Designing a minibinder against uroporphyrin-III c-methyltransferase

The target was a bacterial uroporphyrin-III c-methyltransferase, possibly a single domain of it.

Target sequence: MASFVLKRVYEQPAATDGKRILVDRLWPRGISKEKAHIDLWLKEIAPSDALRKQFHGKPDDWDAFCGAYADELTSETAQVAARELAQHLREGPVTLLYAARDEERNNAVALKIWLEKQGSLR

Starting binder sequence: MSPEEERDEEALRLFLEYFRAGRARDPEELYRVIKAEGGELALHFEDEEDYRRFVEEHREEIRRLQQ

The two are predicted to dock like this:
Amino acid sequence: MASFVLKRVYEQPAATDGKRILVDRLWPRGISKEKAHIDLWLKEIAPSDALRKQFHGKPDDWDAFCGAYADELTSETAQVAARELAQHLREGPVTLLYAARDEERNNAVALKIWLEKQGSLR
Amino acid sequence: MSPEEERDEEALRLFLEYFRAGRARDPEELYRVIKAEGGELALHFEDEEDYRRFVEEHREEIRRLQQ
């Protein structure tokens, strides 16, 4: 099974990144569209503003965040976006981009974990 | 207008709203308010360091908003 790569959006783009897809709700501060080399900004799969408000500044609530985010990912809108991600991964390498400084506990990590549990993505 | 410029403009607009409402008089007080209450402005900043950098980068404009 091919898997998604995670990369901070501020790291240098590389040809091996394949399709570079931003999965944050907000555009990254300090980076222009021309310099980011972002192929797709998939806001629809990012955590909602409500979820972001609930867990902002609460890294110790990681498991609760992941559970709440997984609930949001069952929505029709998120399912359409997840199928789009799966299709890109079938076509070539995909790198999910995020801005957070905490590389272990962020929305892109939670998303990748959830995607890996979904068995057959189409 | 770039998505980065849109994000910064929205944050500055929210700064103005707090100042005009009398909720804060300066950025240091404003950070204490948004840290305690949350809200949309808080979501623009990952932490206090990010907030302080934004304030420094926009010092002159924020000072004008305080008037």
């Amino acid at each position: 099974m091919a898997s998604f790569v995670l990369k901070r959006v501020y790291e240098q783009p590389a040809a091996t990144d394949g399709k570079r897809i931003l999965v944050d709700r907000l555009w990254p501060r300090g980076i222009s569209k021309e310099k980011a080399h972002i192929d797709l900004w998939l806001k629809e799969i990012a955590p909602s503003d409500a979820l972001r408000k609930q867990f902002h500044g609460k890294p110790d609530d990681w498991d609760a965040f992941c559970g709440a985010y997984a609930d949001e990912l069952t929505s029709e809108t998120a399912q359409v976006a997840a199928r789009e991600l799966a299709q890109h991964l079938r076509e070539g390498p995909v790198t999910l981009l995020y801005a957070a400084r905490d590389e272990e506990r962020n929305n892109a990590v939670a998303l990748k974990i959830w995607l890996e549990k979904q068995g057959s993505l189409r | 207008m770039s998505p980065e410029e849109e994000r910064d403009e929205e944050a500055l607009r929210l700064f103005l709203e707090y100042f005009r409402a009398g909720r804060a008089r300066d950025p240091e007080e404003l950070y204490r308010v948004i840290k305690a209450e949350g809200g949309e402005l808080a979501l623009h900043f990952e932490d206090e360091e990010d907030y302080r950098r934004f304030v420094e980068e926009h010092r002159e404009e924020i000072r004008r908003l305080q008037q």

All structures and outcomes described here were computed, and none was measured in an experiment.

Trial 1 made three substitutions in the binder: E40D, F45S and E46Y. E40 had grazed target K53, F45 had packed on target R29 and hydrogen-bonded through its backbone to target H56, and E46 had formed a salt bridge and a hydrogen bond with target R101. Predicted binding was reduced, so the starting design remained the template. The variant could not be placed reliably on the target. Losing a ring and a charge pair together may explain this, but their shares could not be separated.

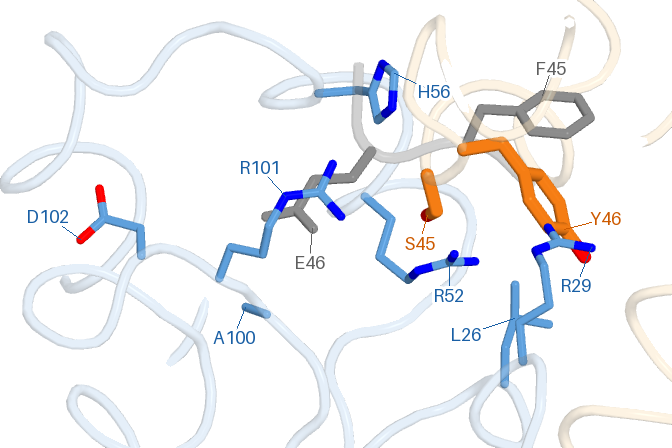
F45S and E46Y overlaid on the template's pose near target R29, H56 and R101, with old side chains gray, new ones orange and target residues blue. The close-ups each come from a single predicted structure, whose polar contacts are dashed; the description keeps to bonds found in a majority of the models.

Trial 2 combined L43Q with D50Y. L43 had rested against target R52, K53 and H56, with a backbone hydrogen bond to R52, while D50 lay at the fringe of target R29 and R101. Predicted affinity fell, and the pair was dropped. No dependable binding mode emerged. Glutamine may have packed poorly where leucine had been, and tyrosine removed a negative charge near two arginines.

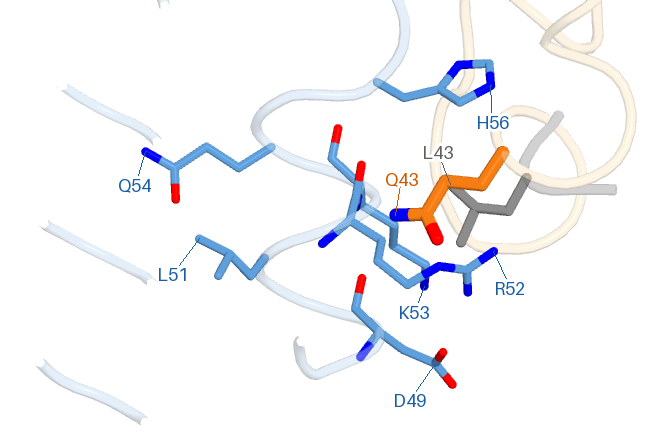
L43Q overlaid on the template's pose beside target R52, K53 and H56.

Trial 3 tested F45V alone, at the loop position that packed on target R29 and bonded to target H56. Predicted binding was improved, and this variant became the template. Valine only brushed target L26, R29 and H56, but binder Y31 now packed on H56 and hydrogen-bonded to it, and binder K35 reached target G57. Binder P3 and L43 lost some packing. The smaller side chain probably let the second helix settle against the target's H56 loop.

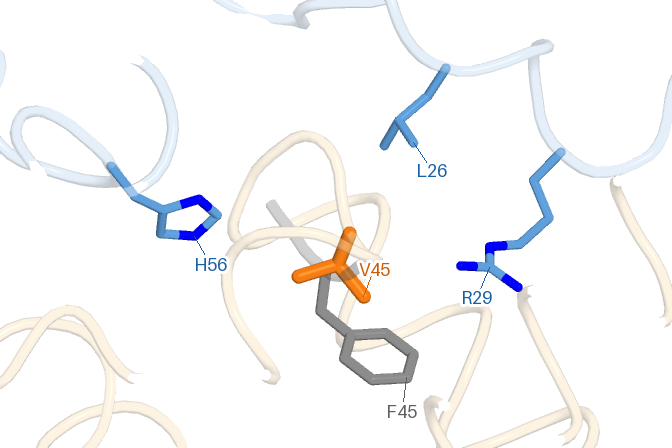
F45V with target L26, R29 and H56.

Trial 4 introduced K35R, E46Q and E61R. K35 had packed on target G57. In this template, E46 lay against target A99 and A100, close to the like charge of target D24, and E61 had no lasting contact. Predicted affinity rose, and all three were carried forward. R35 added a hydrogen bond to the G57 backbone, Q46 stayed on A99, R61 remained out of contact, and binder L43 regained its packing on target R52. Relief of the repulsion with D24 and the extra hydrogen bond are both plausible contributors.

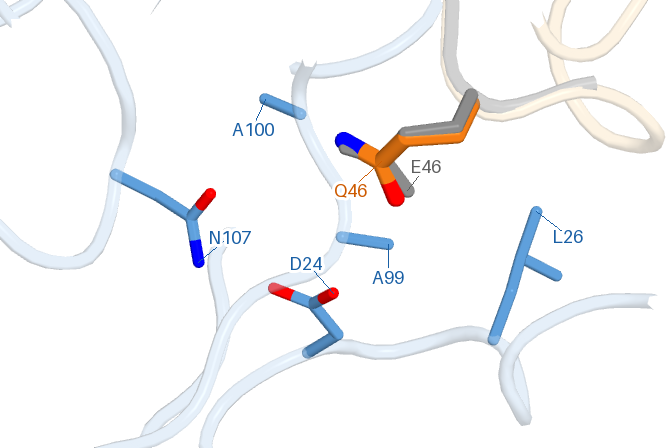
E46Q among target D24, L26, A99 and A100.

In trial 5, R35E replaced the arginine that packed on target G57 and bonded to its backbone. The result was reduced predicted binding, and R35 stayed. Glutamate made only glancing contact with target H56, G57 and K58. Binder M-free position 44 aside, the other notable change was that L43 lost its packing on target R52, while H44 gained a backbone bond to target R29. Weaker contact with G57 is the likely cause, and the nearby positive charge of K58 did not make up for it.

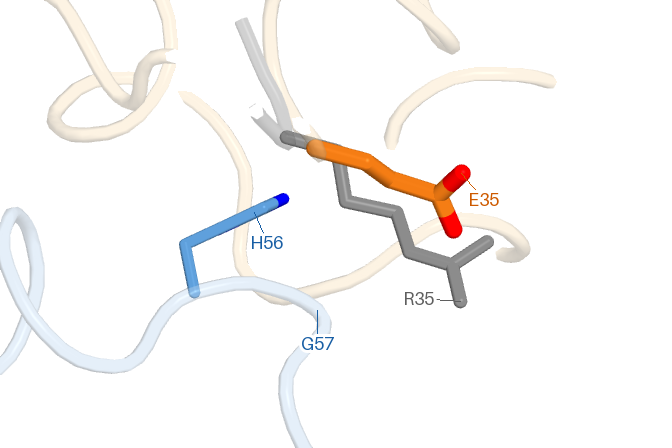
R35E beside target H56 and G57.

Trial 6 made the single substitution L43Y, where leucine packed on target D49, R52 and K53. Predicted affinity fell sharply, and leucine was retained. Tyrosine kept the backbone hydrogen bond to R52 but no longer packed on it. Binder A42 and V45 gained backbone bonds to R52, yet binder Q46, R53 and E57 lost contacts with target A99, Y10 and R29, respectively. The larger ring seems to have shifted the binder, at a cost to distant parts of the interface.

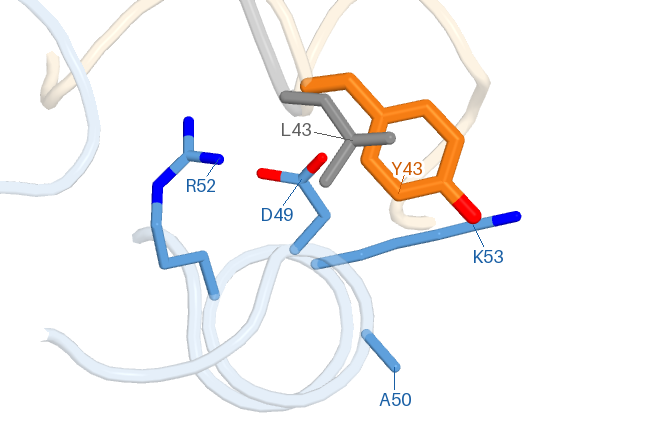
L43Y against target D49, R52 and K53.

Trial 7 paired R32E with H44M. R32 had no persistent target contact, and H44 only skimmed target L26, R29 and R52. Predicted binding was improved, and both entered the template. E32 still made no contact, and M44 lay lightly against L26 and R29, so the contacts do not explain the gain. A more negative binder might suit this basic surface, or methionine might suit the neighborhood of L26.

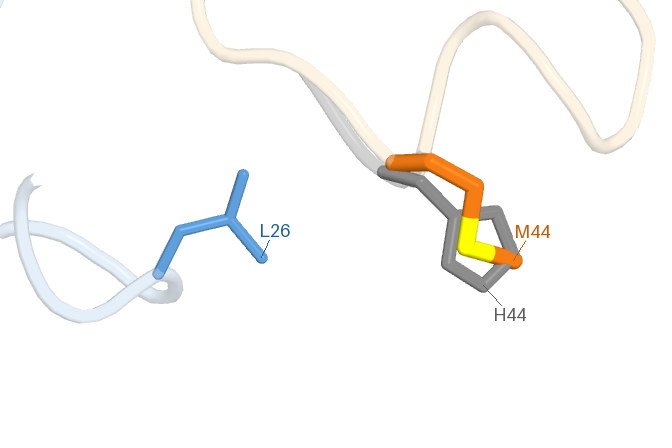
H44M near target L26.

Trial 8 changed two residues of the fourth helix, with D50E and F54I. Both had packed on target R29, and D50 also formed a salt bridge with it. Predicted binding was greatly reduced, and neither was kept. The position of the bound variant was uncertain. Although charge and hydrophobicity were conserved, a longer acid and a side chain branched near the backbone may have spoiled the fit around R29.

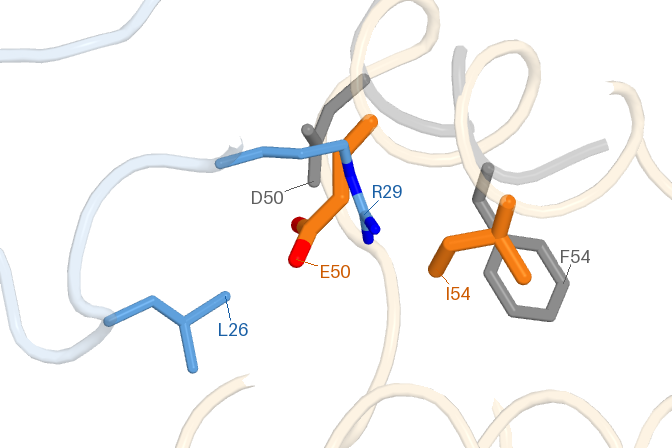
D50E and F54I overlaid on the template's pose near target L26 and R29.

Trial 9 brought together R7Q and E49G. R7 had packed on target L26 and hydrogen-bonded to the backbone of target W27, despite lying near the positive target R29. E49 had formed salt bridges with target R8 and R101. Predicted affinity dropped steeply, leaving the template as it was. No trustworthy complex was obtained. Glycine cannot form those salt bridges and tends to destabilize helices, though the loss of R7 could also have mattered.

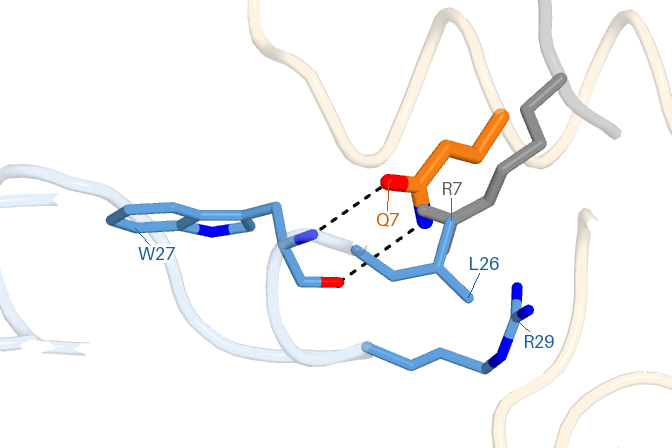
R7Q with target L26, W27 and R29.

Trial 10 applied R7K to the same arginine beside target L26 and W27, along with A36L, where alanine lay just within reach of target K58. There was a large fall in predicted affinity, and both were discarded. Lysine hardly met L26 and lacked the bond to W27, while L36 remained marginal. Binder E4 lost target W27 and K33, and binder R53 lost its packing on target R29, although M44 gained a backbone bond there. This suggests that arginine's broad guanidinium group helped anchor the first helix, but A36L was not tested separately.

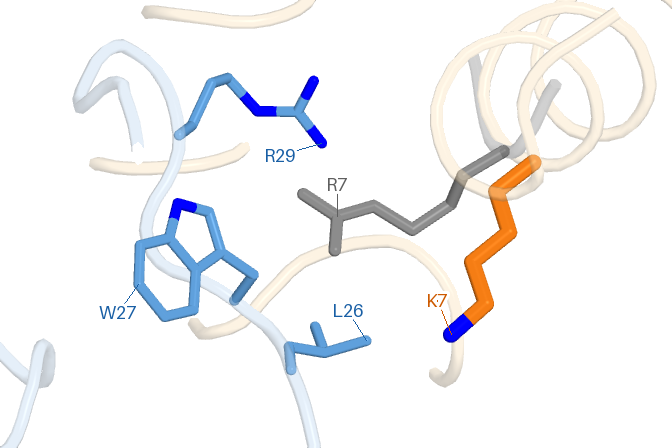
R7K with target L26, W27 and R29.

The substitutions in trial 11 were D8W and A36H. D8 had formed a salt bridge with target R29, and A36 was at the edge of target K58. Predicted binding was strongly reduced, so the template stood. The modelling did not settle on a binding mode. Exchanging a charge partner of R29 for a bulky ring is a reasonable suspect, as is enlarging position 36.

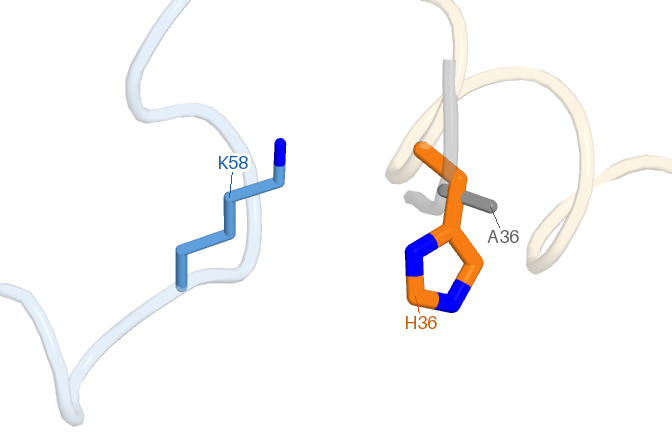
A36H overlaid on the template's pose near target K58.

Trial 12 combined A42K, Q46L and R53E. A42 had packed on target H56 and bonded to it through its backbone, and Q46 had touched target A99. Binder R53 had hydrogen-bonded to target Y10 and packed on target R29, close to the like charge of target R8. Predicted affinity fell a long way, and the set was rejected. With no reliable structure, the cause stayed unclear. Lysine may have crowded H56, or any relief of repulsion with R8 may have been outweighed by losing the arginine's contacts.

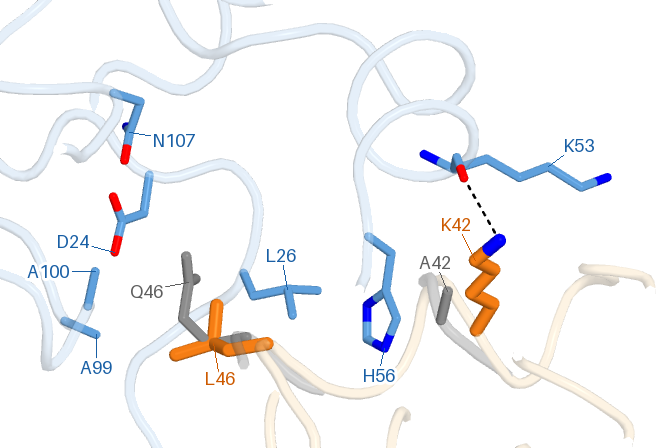
Q46L and A42K with target D24, K53, H56 and A99.

Trial 13 placed leucine at two positions, through R35L and F54L. R35 had packed on target G57, and F54 on target R29. Predicted binding was improved, and this design became the template. Both leucines preserved those contacts, and binder Q46 extended its packing to target A100. Neither a positive charge at 35 nor a ring at 54 was therefore required. Leucine probably provided enough nonpolar surface while suiting both helices, though which substitution helped is unknown.

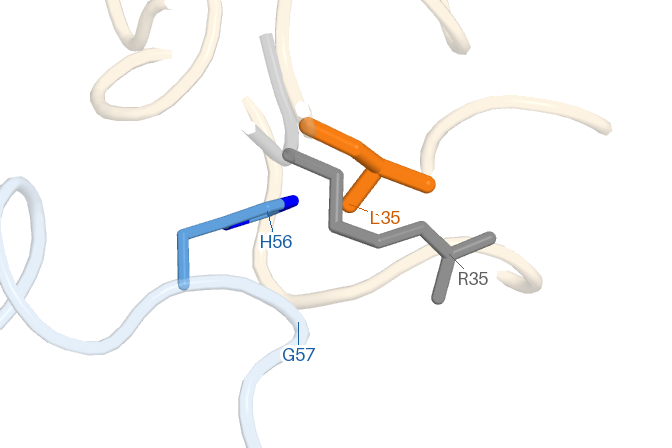
R35L beside target H56 and G57.

In trial 14, V45F restored the original phenylalanine where valine had lightly touched target L26, R29, R52 and H56. Predicted affinity fell, and valine stayed. F45 packed on H56, while binder Y31 lost both its packing and its hydrogen bond there. This mirrored trial 3 and suggests that the two rings competed for the histidine, with Y31 the more useful partner.

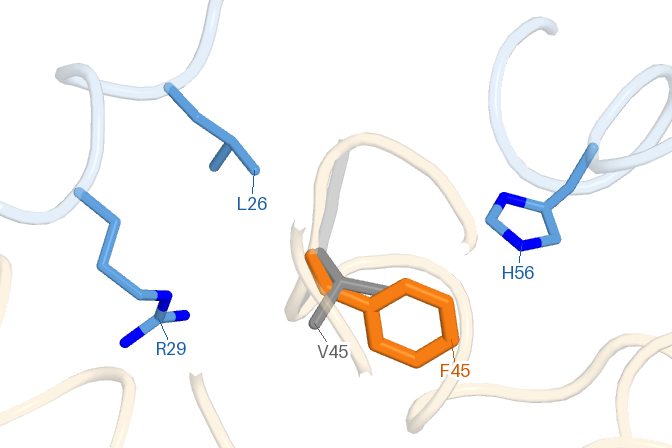
V45F with target L26, R29 and H56.

Trial 15 combined V45F with A42F, replacing both the lightly touching valine and the alanine that packed on target H56 and bonded to it. Predicted binding was much reduced, and the template was retained. Both rings packed on H56, but the backbone bond from position 42 disappeared, as did the packing of binder Y31, L35 and L43 on target H56, G57 and R52. A new backbone bond from binder M44 to target R29 did not compensate. Since V45F alone cost less, the added bulk at 42 probably worsened the crowding.

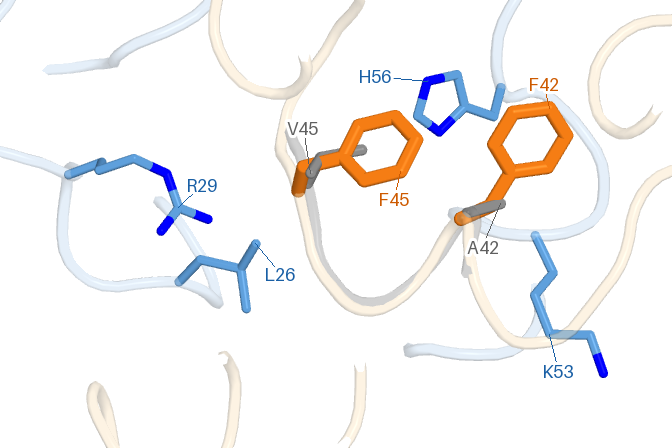
V45F and A42F around target H56, with L26, R29 and K53.

Trial 16 tested Q46R with E49Q. Q46 had packed on target A99 and A100, while E49 had a salt bridge to target R8 and packed on target R101. Predicted affinity fell heavily, and neither was adopted. The variant had no well-defined placement. Both changes made the binder more positive near target arginines, which was probably unfavorable.

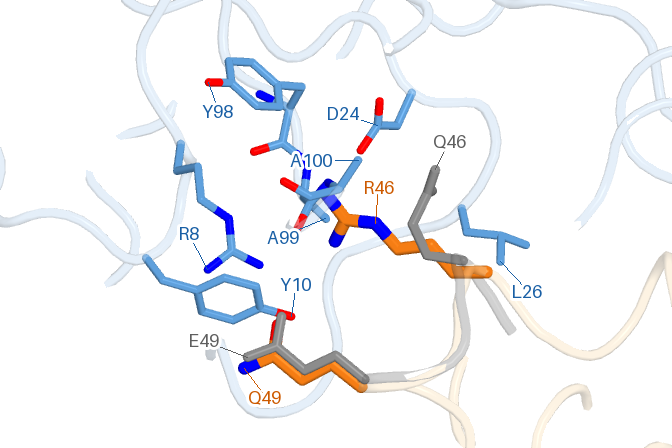
Q46R and E49Q overlaid on the template's pose near target R8, D24, A99 and A100.

Trial 17 made only Y31L, at the tyrosine that packed on target H56 and hydrogen-bonded to it. A large reduction in predicted binding followed, and tyrosine stayed. Leucine made no stable target contact, binder L35 lost target G57, and binder A42 lost its backbone bond to H56. The tyrosine's reach and hydroxyl group apparently held this whole patch together.

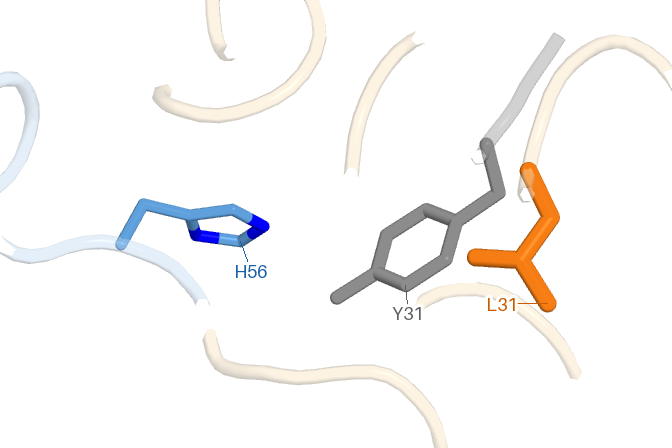
Y31L near target H56.

Trial 18 introduced R53Y and L54V. Binder R53 had packed on target Y10 and hydrogen-bonded to it, and L54 had packed on target R29. Predicted affinity fell markedly, so both were set aside. Y53 packed on R29 instead of Y10, and V54 scarcely reached R29. Binder E4 moved from target W27 to R29, E57 lost its salt bridge to R29, and A42 lost its bond to target H56. Either the missing Y10 contact or the shorter side chain at 54 could have unsettled the fit.

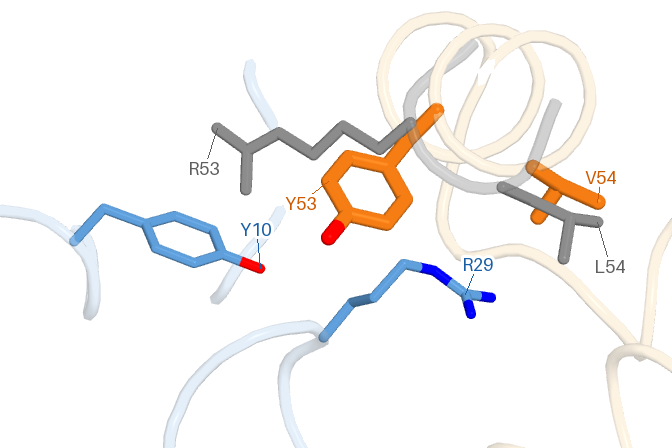
R53Y and L54V with target Y10 and R29.

Trial 19 paired L35A with Q46R, where leucine had packed on target G57 and glutamine on target A99 and A100. Predicted binding was sharply reduced, and the template did not change. No credible bound arrangement was found. Alanine may have been too short to reach G57. Q46R had also accompanied a large loss in trial 16, which casts suspicion on it without isolating its effect.

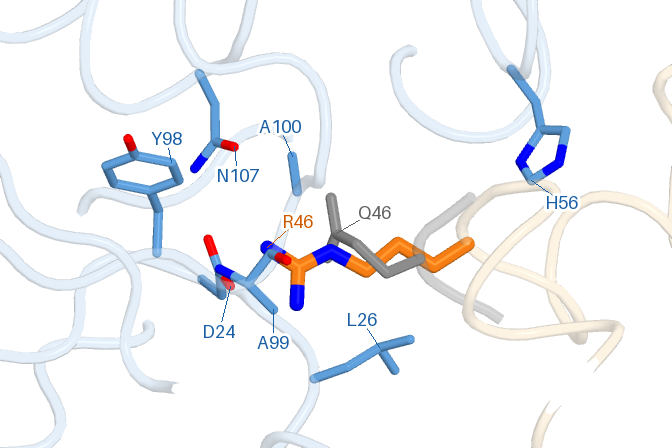
Q46R overlaid on the template's pose near target D24, A99 and A100.

The best design overall came from trial 13 and differed from the start by R32E, K35L, H44M, F45V, E46Q, F54L and E61R. Its predicted binding was greatly improved over the start, and its interface was modelled with confidence.

Final binder sequence: MSPEEERDEEALRLFLEYFRAGRARDPEELYEVILAEGGELALMVQDEEDYRRLVEEHRERIRRLQQ

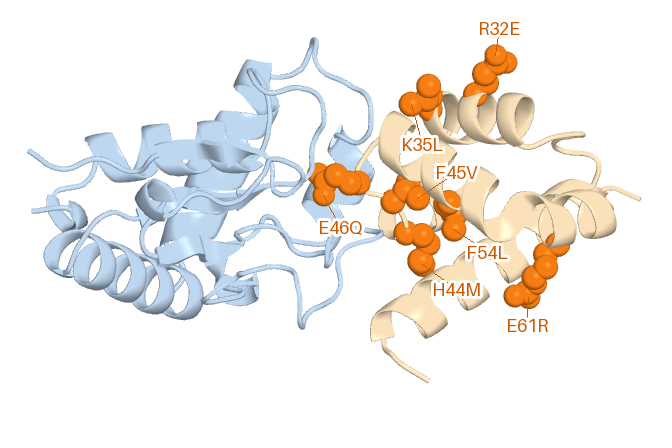
The final complex, with the target pale blue, the binder pale orange and side chains that differ from the start as orange spheres.

The predictions favor a binder that holds the target's H56 loop closely without crowding it. Single substitutions give the clearest evidence, supporting tyrosine at binder position 31 against target H56, a small valine at 45 that leaves room for it, and leucine at 43 against target D49, R52 and K53. Position 42 appears best kept small, and 35 suits a side chain that packs on target G57, such as leucine or arginine.

Elsewhere the evidence comes mostly from combined substitutions and is less certain. The predictions favor surrounding target R29 with the acids D8, D50 and E57 and the nonpolar L54. The best design also pairs binder E4, E40 and E49 with target K33, K53 and R8. Arginine is favored at binder position 7, for target L26 and W27, and at 53, for target Y10, despite nearby like charges. Neutral glutamine suits position 46, between target D24 and A99. The changes to avoid, on these predictions, are rings at 42, 43 or 45, an acid at 35, and probably also isoleucine or valine at 54, enlargement of 36, arginine at 46 and removal of the acids that face the target's arginines.